User: This site on a bacterial DUF86 domain-containing protein mixes greasy side chains with polar and charged ones, along helices and loops. How can a nanobody cover the greasy parts without stranding polar groups away from water?

Target: MRPEDTVRLRHLTEAATKAIGYSTDRTRADLDSDELLRLGLTKLVEIVGEAAKQVSPEVRTSYPEVPWTAAARMRDRLIHHYFDINLDLLWQTVTTDLPQLLAALPDIDDADPDLV

Starting nanobody: QVQLQESGGGLVQAGGSLRLSCAASGRTSSIVLVGWFRQAPGKEREFVAAIVIKTGFTNYADSVKGRFTISRDNAKNTVYLQMNSLKPEDTAVYYCAALVIVNDTSTSYYWGQGTQVTVSS

Reply: It needs nonpolar surfaces that fit and partners for buried polar groups. Every structure and binding effect here comes from computation, not measurement. Numbering runs sequentially along each chain, with no antibody scheme.

At the start, the binder's CDR2 lies by target Thr13, Glu14 and Leu105, and its CDR3 by target Ile20, Pro99 and Gln100. Mutations are always in the binder, and each step builds on, and is compared with, the best design so far.

User: What does p.Thr55Asn+p.Tyr109Trp do?

Reply: Predicted binding is stronger, and both mutations carry forward. In CDR3, Tyr109 hydrogen-bonds to target Thr24, whereas Trp109 rests against target Ile20, which may suit its broader ring. CDR2 position 55 only grazes the target before and after. Neither mutation can take sole credit.

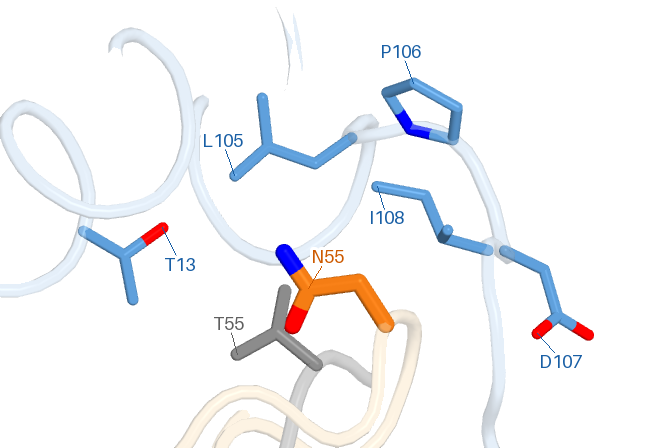
Close-up of p.Thr55Asn near target Thr13, Leu105 and Ile108, with the old side chain gray, the new one orange and target residues blue. These views use one predicted model apiece and draw its polar contacts as dashes; the text goes by what most predictions agree on, which may be fewer bonds.

User: And p.Gly56Tyr+p.Trp109Arg?

Reply: This variant is predicted to bind much more weakly, with no reliable placement on the target. Arginine puts a charge where tryptophan covers greasy target Ile20, and tyrosine adds bulk at a CDR2 glycine that skims target Pro113. Either could be responsible.

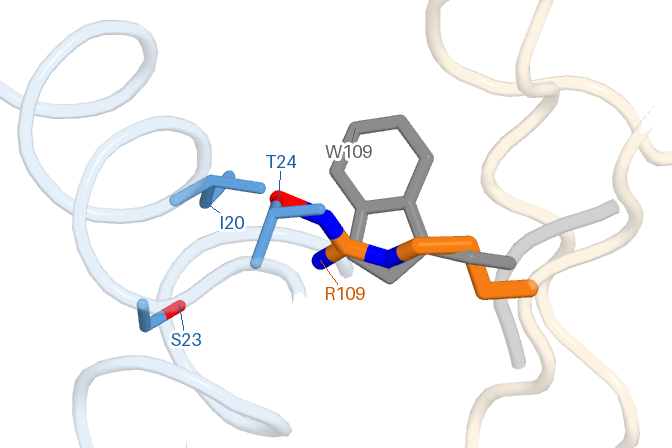
Position 109 in p.Trp109Arg, with target Ile20, Ser23 and Thr24.

User: What about p.Leu33Ala in CDR1?

Reply: Predicted binding is weaker. Leu33 only brushes target Thr17, Ile20 and Leu102, but alanine keeps no lasting contact. Leucine probably fills space there or supports the binder's loops.

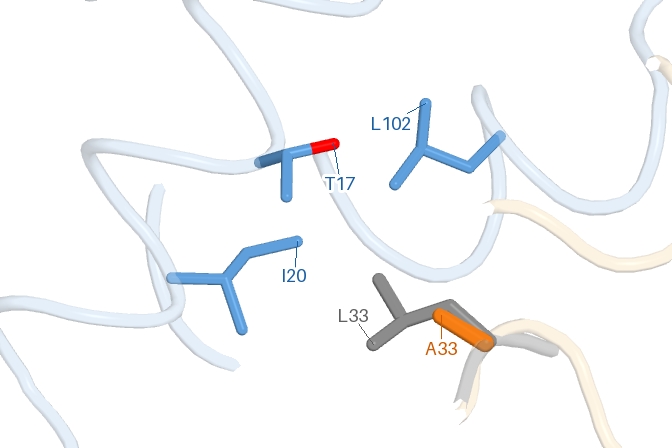
The p.Leu33Ala site beside target Thr17, Ile20 and Leu102.

User: How does p.Val52Leu+p.Trp109Ile fare?

Reply: It is predicted to bind far more weakly, and its position is uncertain. Both mutations stay hydrophobic, so shape may matter: leucine could crowd target Thr13, where CDR2's Val52 sits, and isoleucine offers target Ile20 less surface than tryptophan.

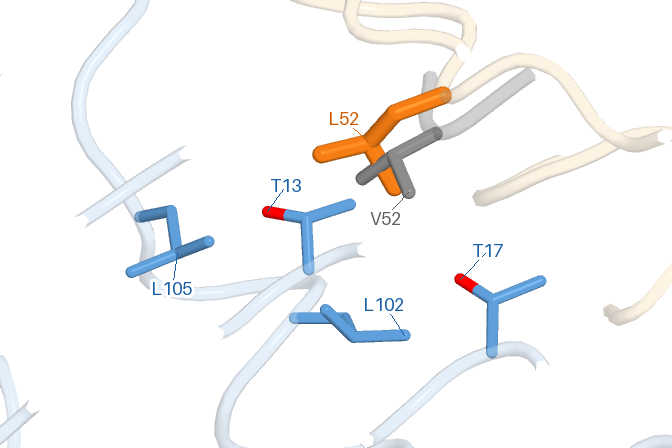
A view of p.Val52Leu with target Thr13, Thr17, Leu102 and Leu105.

User: What happens with p.Phe57Ala?

Reply: Predicted binding is much weaker, and no dependable complex emerges. This CDR2 ring lies against target Leu9, Arg10, Thr13 and Ile108. A methyl group cannot span that surface, so the phenylalanine looks like an anchor.

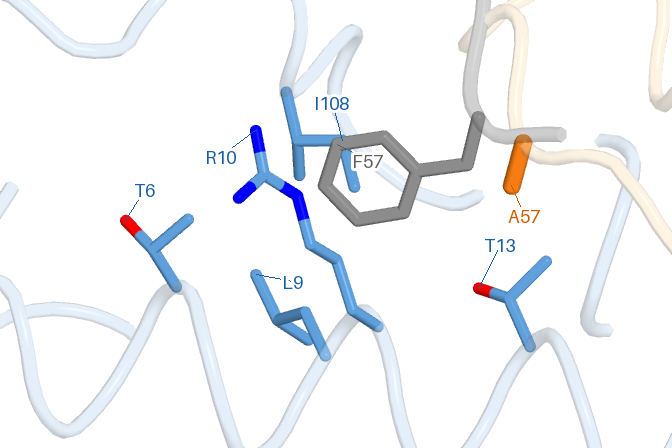
The p.Phe57Ala site with target Leu9, Arg10, Thr13 and Ile108.

User: And p.Asn55Phe?

Reply: The design is predicted to bind much more weakly. Phenylalanine presses against target Leu105, Pro106 and Ile108, which asparagine only grazes. The added contact does not explain the loss, though a bulky, rigid ring might disturb how CDR2 sits.

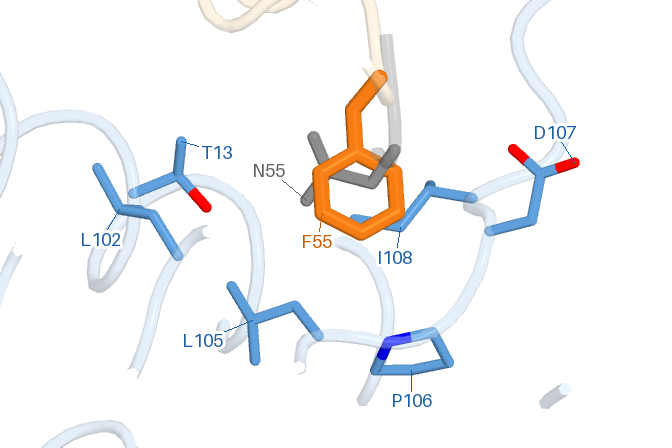
Close-up of p.Asn55Phe beside target Leu105, Pro106 and Ile108.

User: What about p.Asn55Arg+p.Asp104Asn?

Reply: Predicted binding is weaker. Arg55 reaches target Leu9, Leu105 and Ile108, greasy neighbors ill-suited to a charge. CDR3 position 104 keeps its backbone hydrogen bond to target Gln100. That makes arginine the likelier cause, although losing the aspartate's charge could contribute.

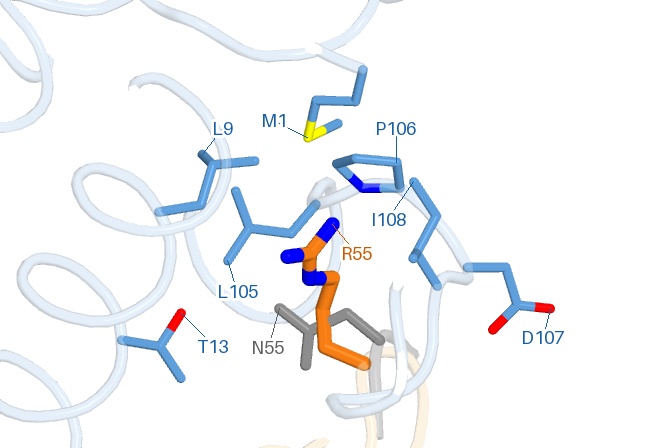
The p.Asn55Arg site with target Leu9, Leu105 and Ile108.

User: What does p.Thr107Ile do in CDR3?

Reply: Predicted binding is essentially unchanged, so threonine stays. Isoleucine gives up a hydrogen bond to the backbone of target Thr95, keeps contact with target Pro99 and adds target Thr96. Nonpolar contact seems to offset the lost bond.

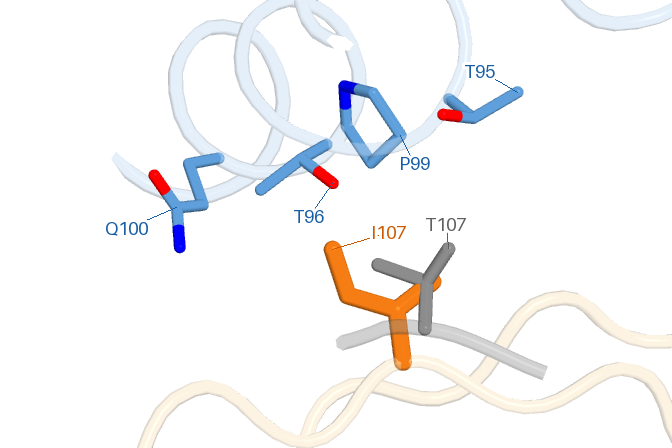
A view of p.Thr107Ile with target Thr95, Thr96 and Pro99.

User: And p.Thr107Pro+p.Ser108Glu?

Reply: The pair is predicted to bind more tightly and joins the best design so far. Proline likewise trades the bond to target Thr95 for contact with target Thr96 and Pro99, while binder position 108 makes no lasting contact either way. Since isoleucine makes the same trade without benefit, proline may help by stiffening CDR3, though glutamate could contribute.

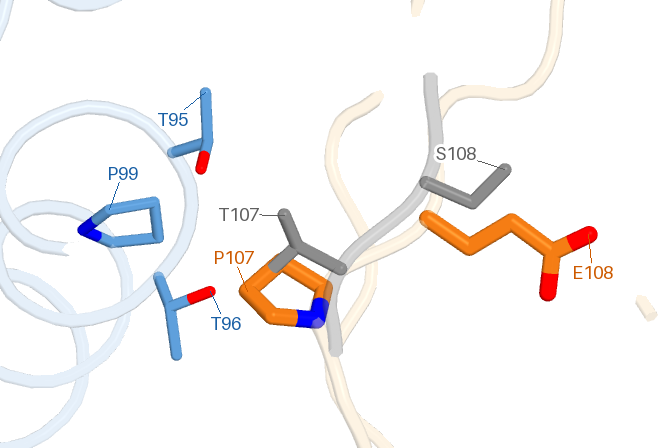
The p.Thr107Pro+p.Ser108Glu pair near target Thr95, Thr96 and Pro99.

User: What about the reversion p.Asn55Thr?

Reply: Predicted binding stays about the same, and asparagine is retained. By now Asn55 hydrogen-bonds to target Thr13 and touches target Ile108; threonine loses the bond but meets target Leu105 and Ile108. Either small residue serves, hinting that Trp109 matters more in the first step.

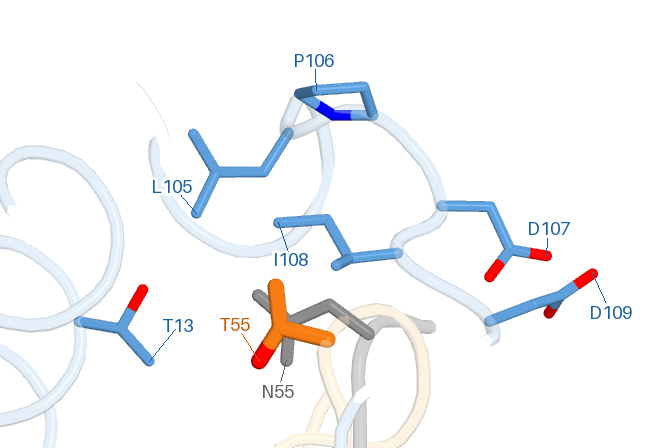
Close-up of p.Asn55Thr with target Thr13, Leu105 and Ile108.

User: And p.Asn55Thr+p.Pro107Thr?

Reply: Predicted binding is far weaker, even though Thr107 regains the hydrogen bond to target Thr95. It loses contact with target Thr96, and Thr55 retains close contact only with target Leu105. Because p.Asn55Thr alone is neutral, the loss points to removing proline, at least in this combination.

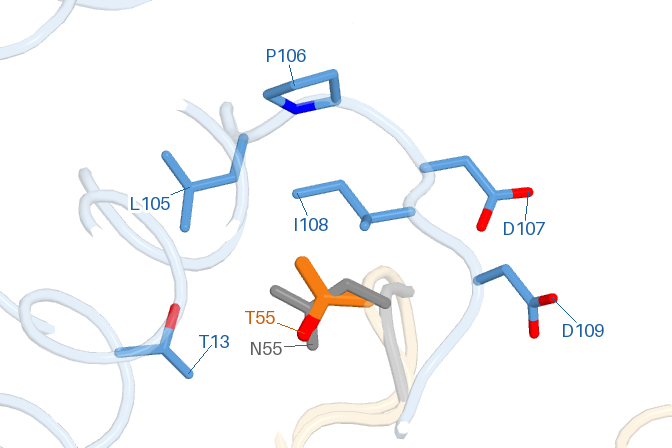
The p.Asn55Thr site near target Thr13, Leu105 and Ile108.

User: How does p.Val32Ala+p.Gly56Tyr fare?

Reply: It is predicted to bind much more weakly. CDR1's Val32 nestles against target Leu102 and Ala103, whereas alanine only skims the latter. Tyr56 meets target Asp110 but removes glycine's backbone freedom. Lost hydrophobic contact and a strained CDR2 are both plausible.

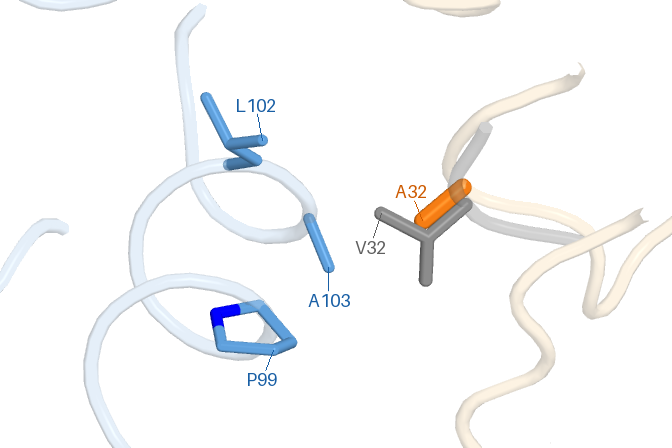
A view of p.Val32Ala with target Pro99, Leu102 and Ala103.

User: What happens with p.Pro107Met+p.Trp109Ile?

Reply: Predicted binding is much weaker, with no trustworthy binding position. The binder loses both the proline against target Thr96 and Pro99 and the tryptophan now spanning target Ile20 and Thr24. Greasiness alone apparently cannot replace these rings, though their shares are unresolved.

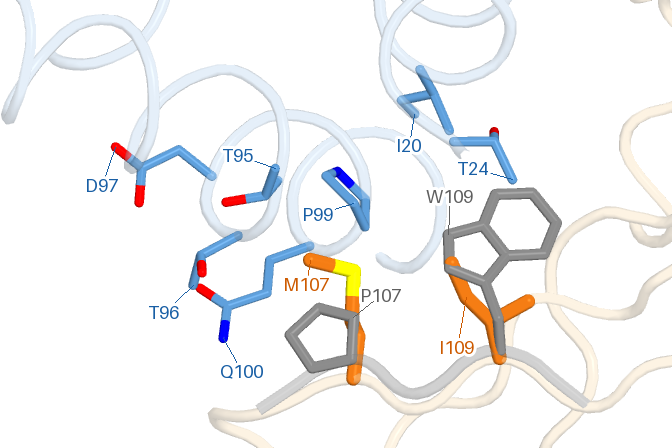
The p.Pro107Met+p.Trp109Ile variant laid onto the earlier design's pose, with target Ile20, Thr24, Thr96 and Pro99.

User: And p.Thr58Gln in CDR2?

Reply: Predicted binding is about level, so the mutation is left out. Threonine brushes target Glu14, and glutamine adds only glancing contact with target Leu115 and Val116. The position seems peripheral.

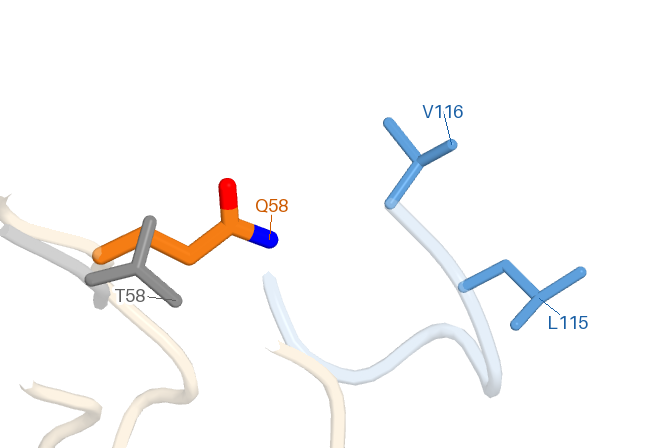
The p.Thr58Gln site near target Leu115 and Val116.

User: What about p.Ile101Met in CDR3?

Reply: This design is predicted to bind more tightly, and methionine carries forward. Both side chains lie against target Pro99 and Gln100, but the backbone of binder Thr105 gains a hydrogen bond to target Gln100. Unbranched, flexible methionine may let the loop settle better.

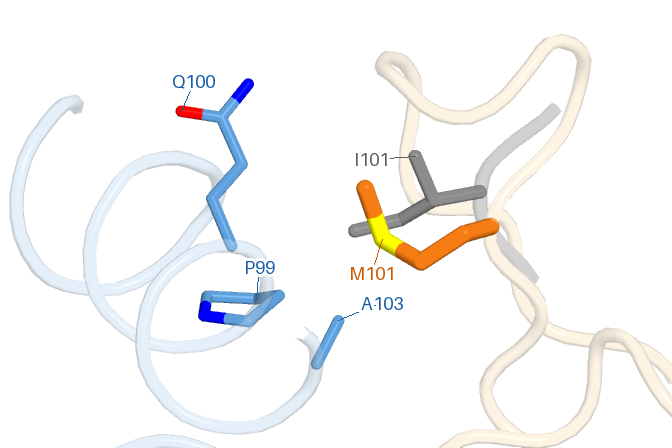
Close-up of p.Ile101Met with target Pro99, Gln100 and Ala103.

User: What does p.Ile53Ala do in CDR2?

Reply: Predicted binding is stronger, so alanine is kept. Neither residue holds contact with the target, suggesting an indirect effect. Neighboring binder Lys54 exchanges hydrogen bonds to the backbones of target Ala103 and Leu105 for close contact with them, and gains a backbone-to-backbone bond with target Ile108. Less bulk may let CDR2 shift.

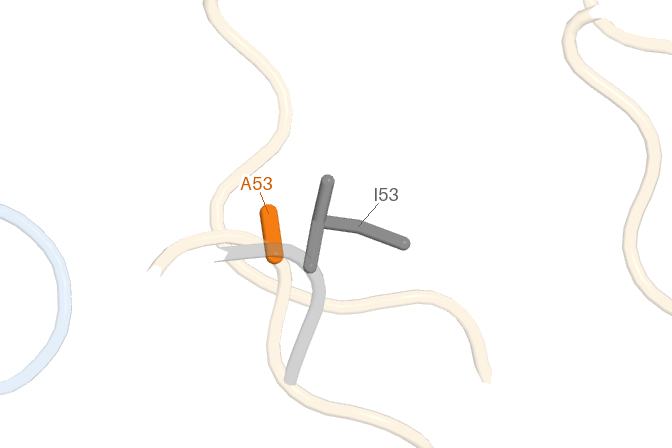
The p.Ile53Ala site, with no target residue close enough to be drawn.

User: And p.Val52Gln+p.Pro107Leu?

Reply: The pair is predicted to bind far more weakly and cannot be placed reliably. Glutamine puts a longer, polar group where valine meets target Thr13, and leucine removes the rigid ring beside target Thr96 and Pro99. Either might account for it.

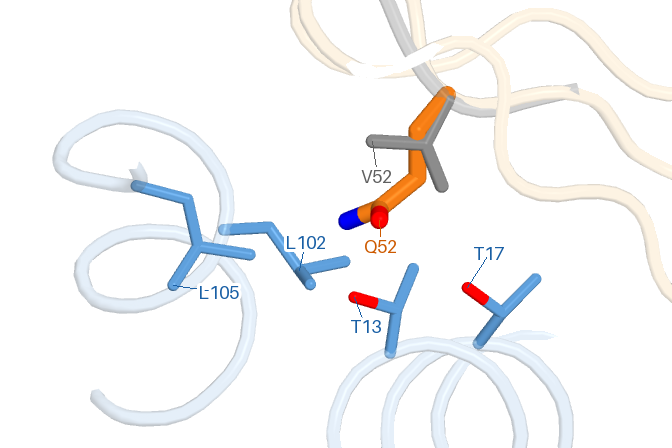
The p.Val52Gln site laid onto the earlier design's pose, with target Thr13, Thr17, Leu102 and Leu105.

User: Which design is best overall?

Reply: The one carrying p.Ile53Ala+p.Thr55Asn+p.Ile101Met+p.Thr107Pro+p.Ser108Glu+p.Tyr109Trp. It is predicted to bind much more tightly than the start, with a confidently modelled interface.

Final nanobody: QVQLQESGGGLVQAGGSLRLSCAASGRTSSIVLVGWFRQAPGKEREFVAAIVAKNGFTNYADSVKGRFTISRDNAKNTVYLQMNSLKPEDTAVYYCAALVMVNDTSPEWYWGQGTQVTVSS

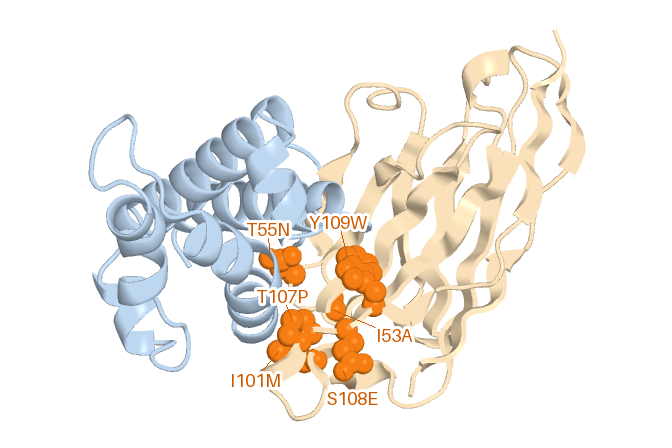
The whole final complex, target pale blue and binder pale orange, with side chains that differ from the start as orange spheres.

User: So what does this target want from a binder?

Reply: The predictions favor shaped hydrophobic contact. On the binder, that means aromatic Phe57 against target Leu9, Arg10 and Thr13, flexible Met101 and rigid Pro107 around target Pro99, and probably broad Trp109 over target Ile20 and Thr24. In CDR2 they favor a small residue at 53 and asparagine or threonine at 55.

Binder Arg45 and Lys54 form modelled salt bridges with target Asp25 and Asp107, respectively, while framework Phe37 and Phe47 cover target Gly21, though no step tests these residues.

The predictions argue against trimming binder Leu33 or Phe57 to alanine and against bulk at 55. Replacing binder Val32, Val52, Gly56 or Trp109 also looks risky, although that evidence comes only from paired mutations.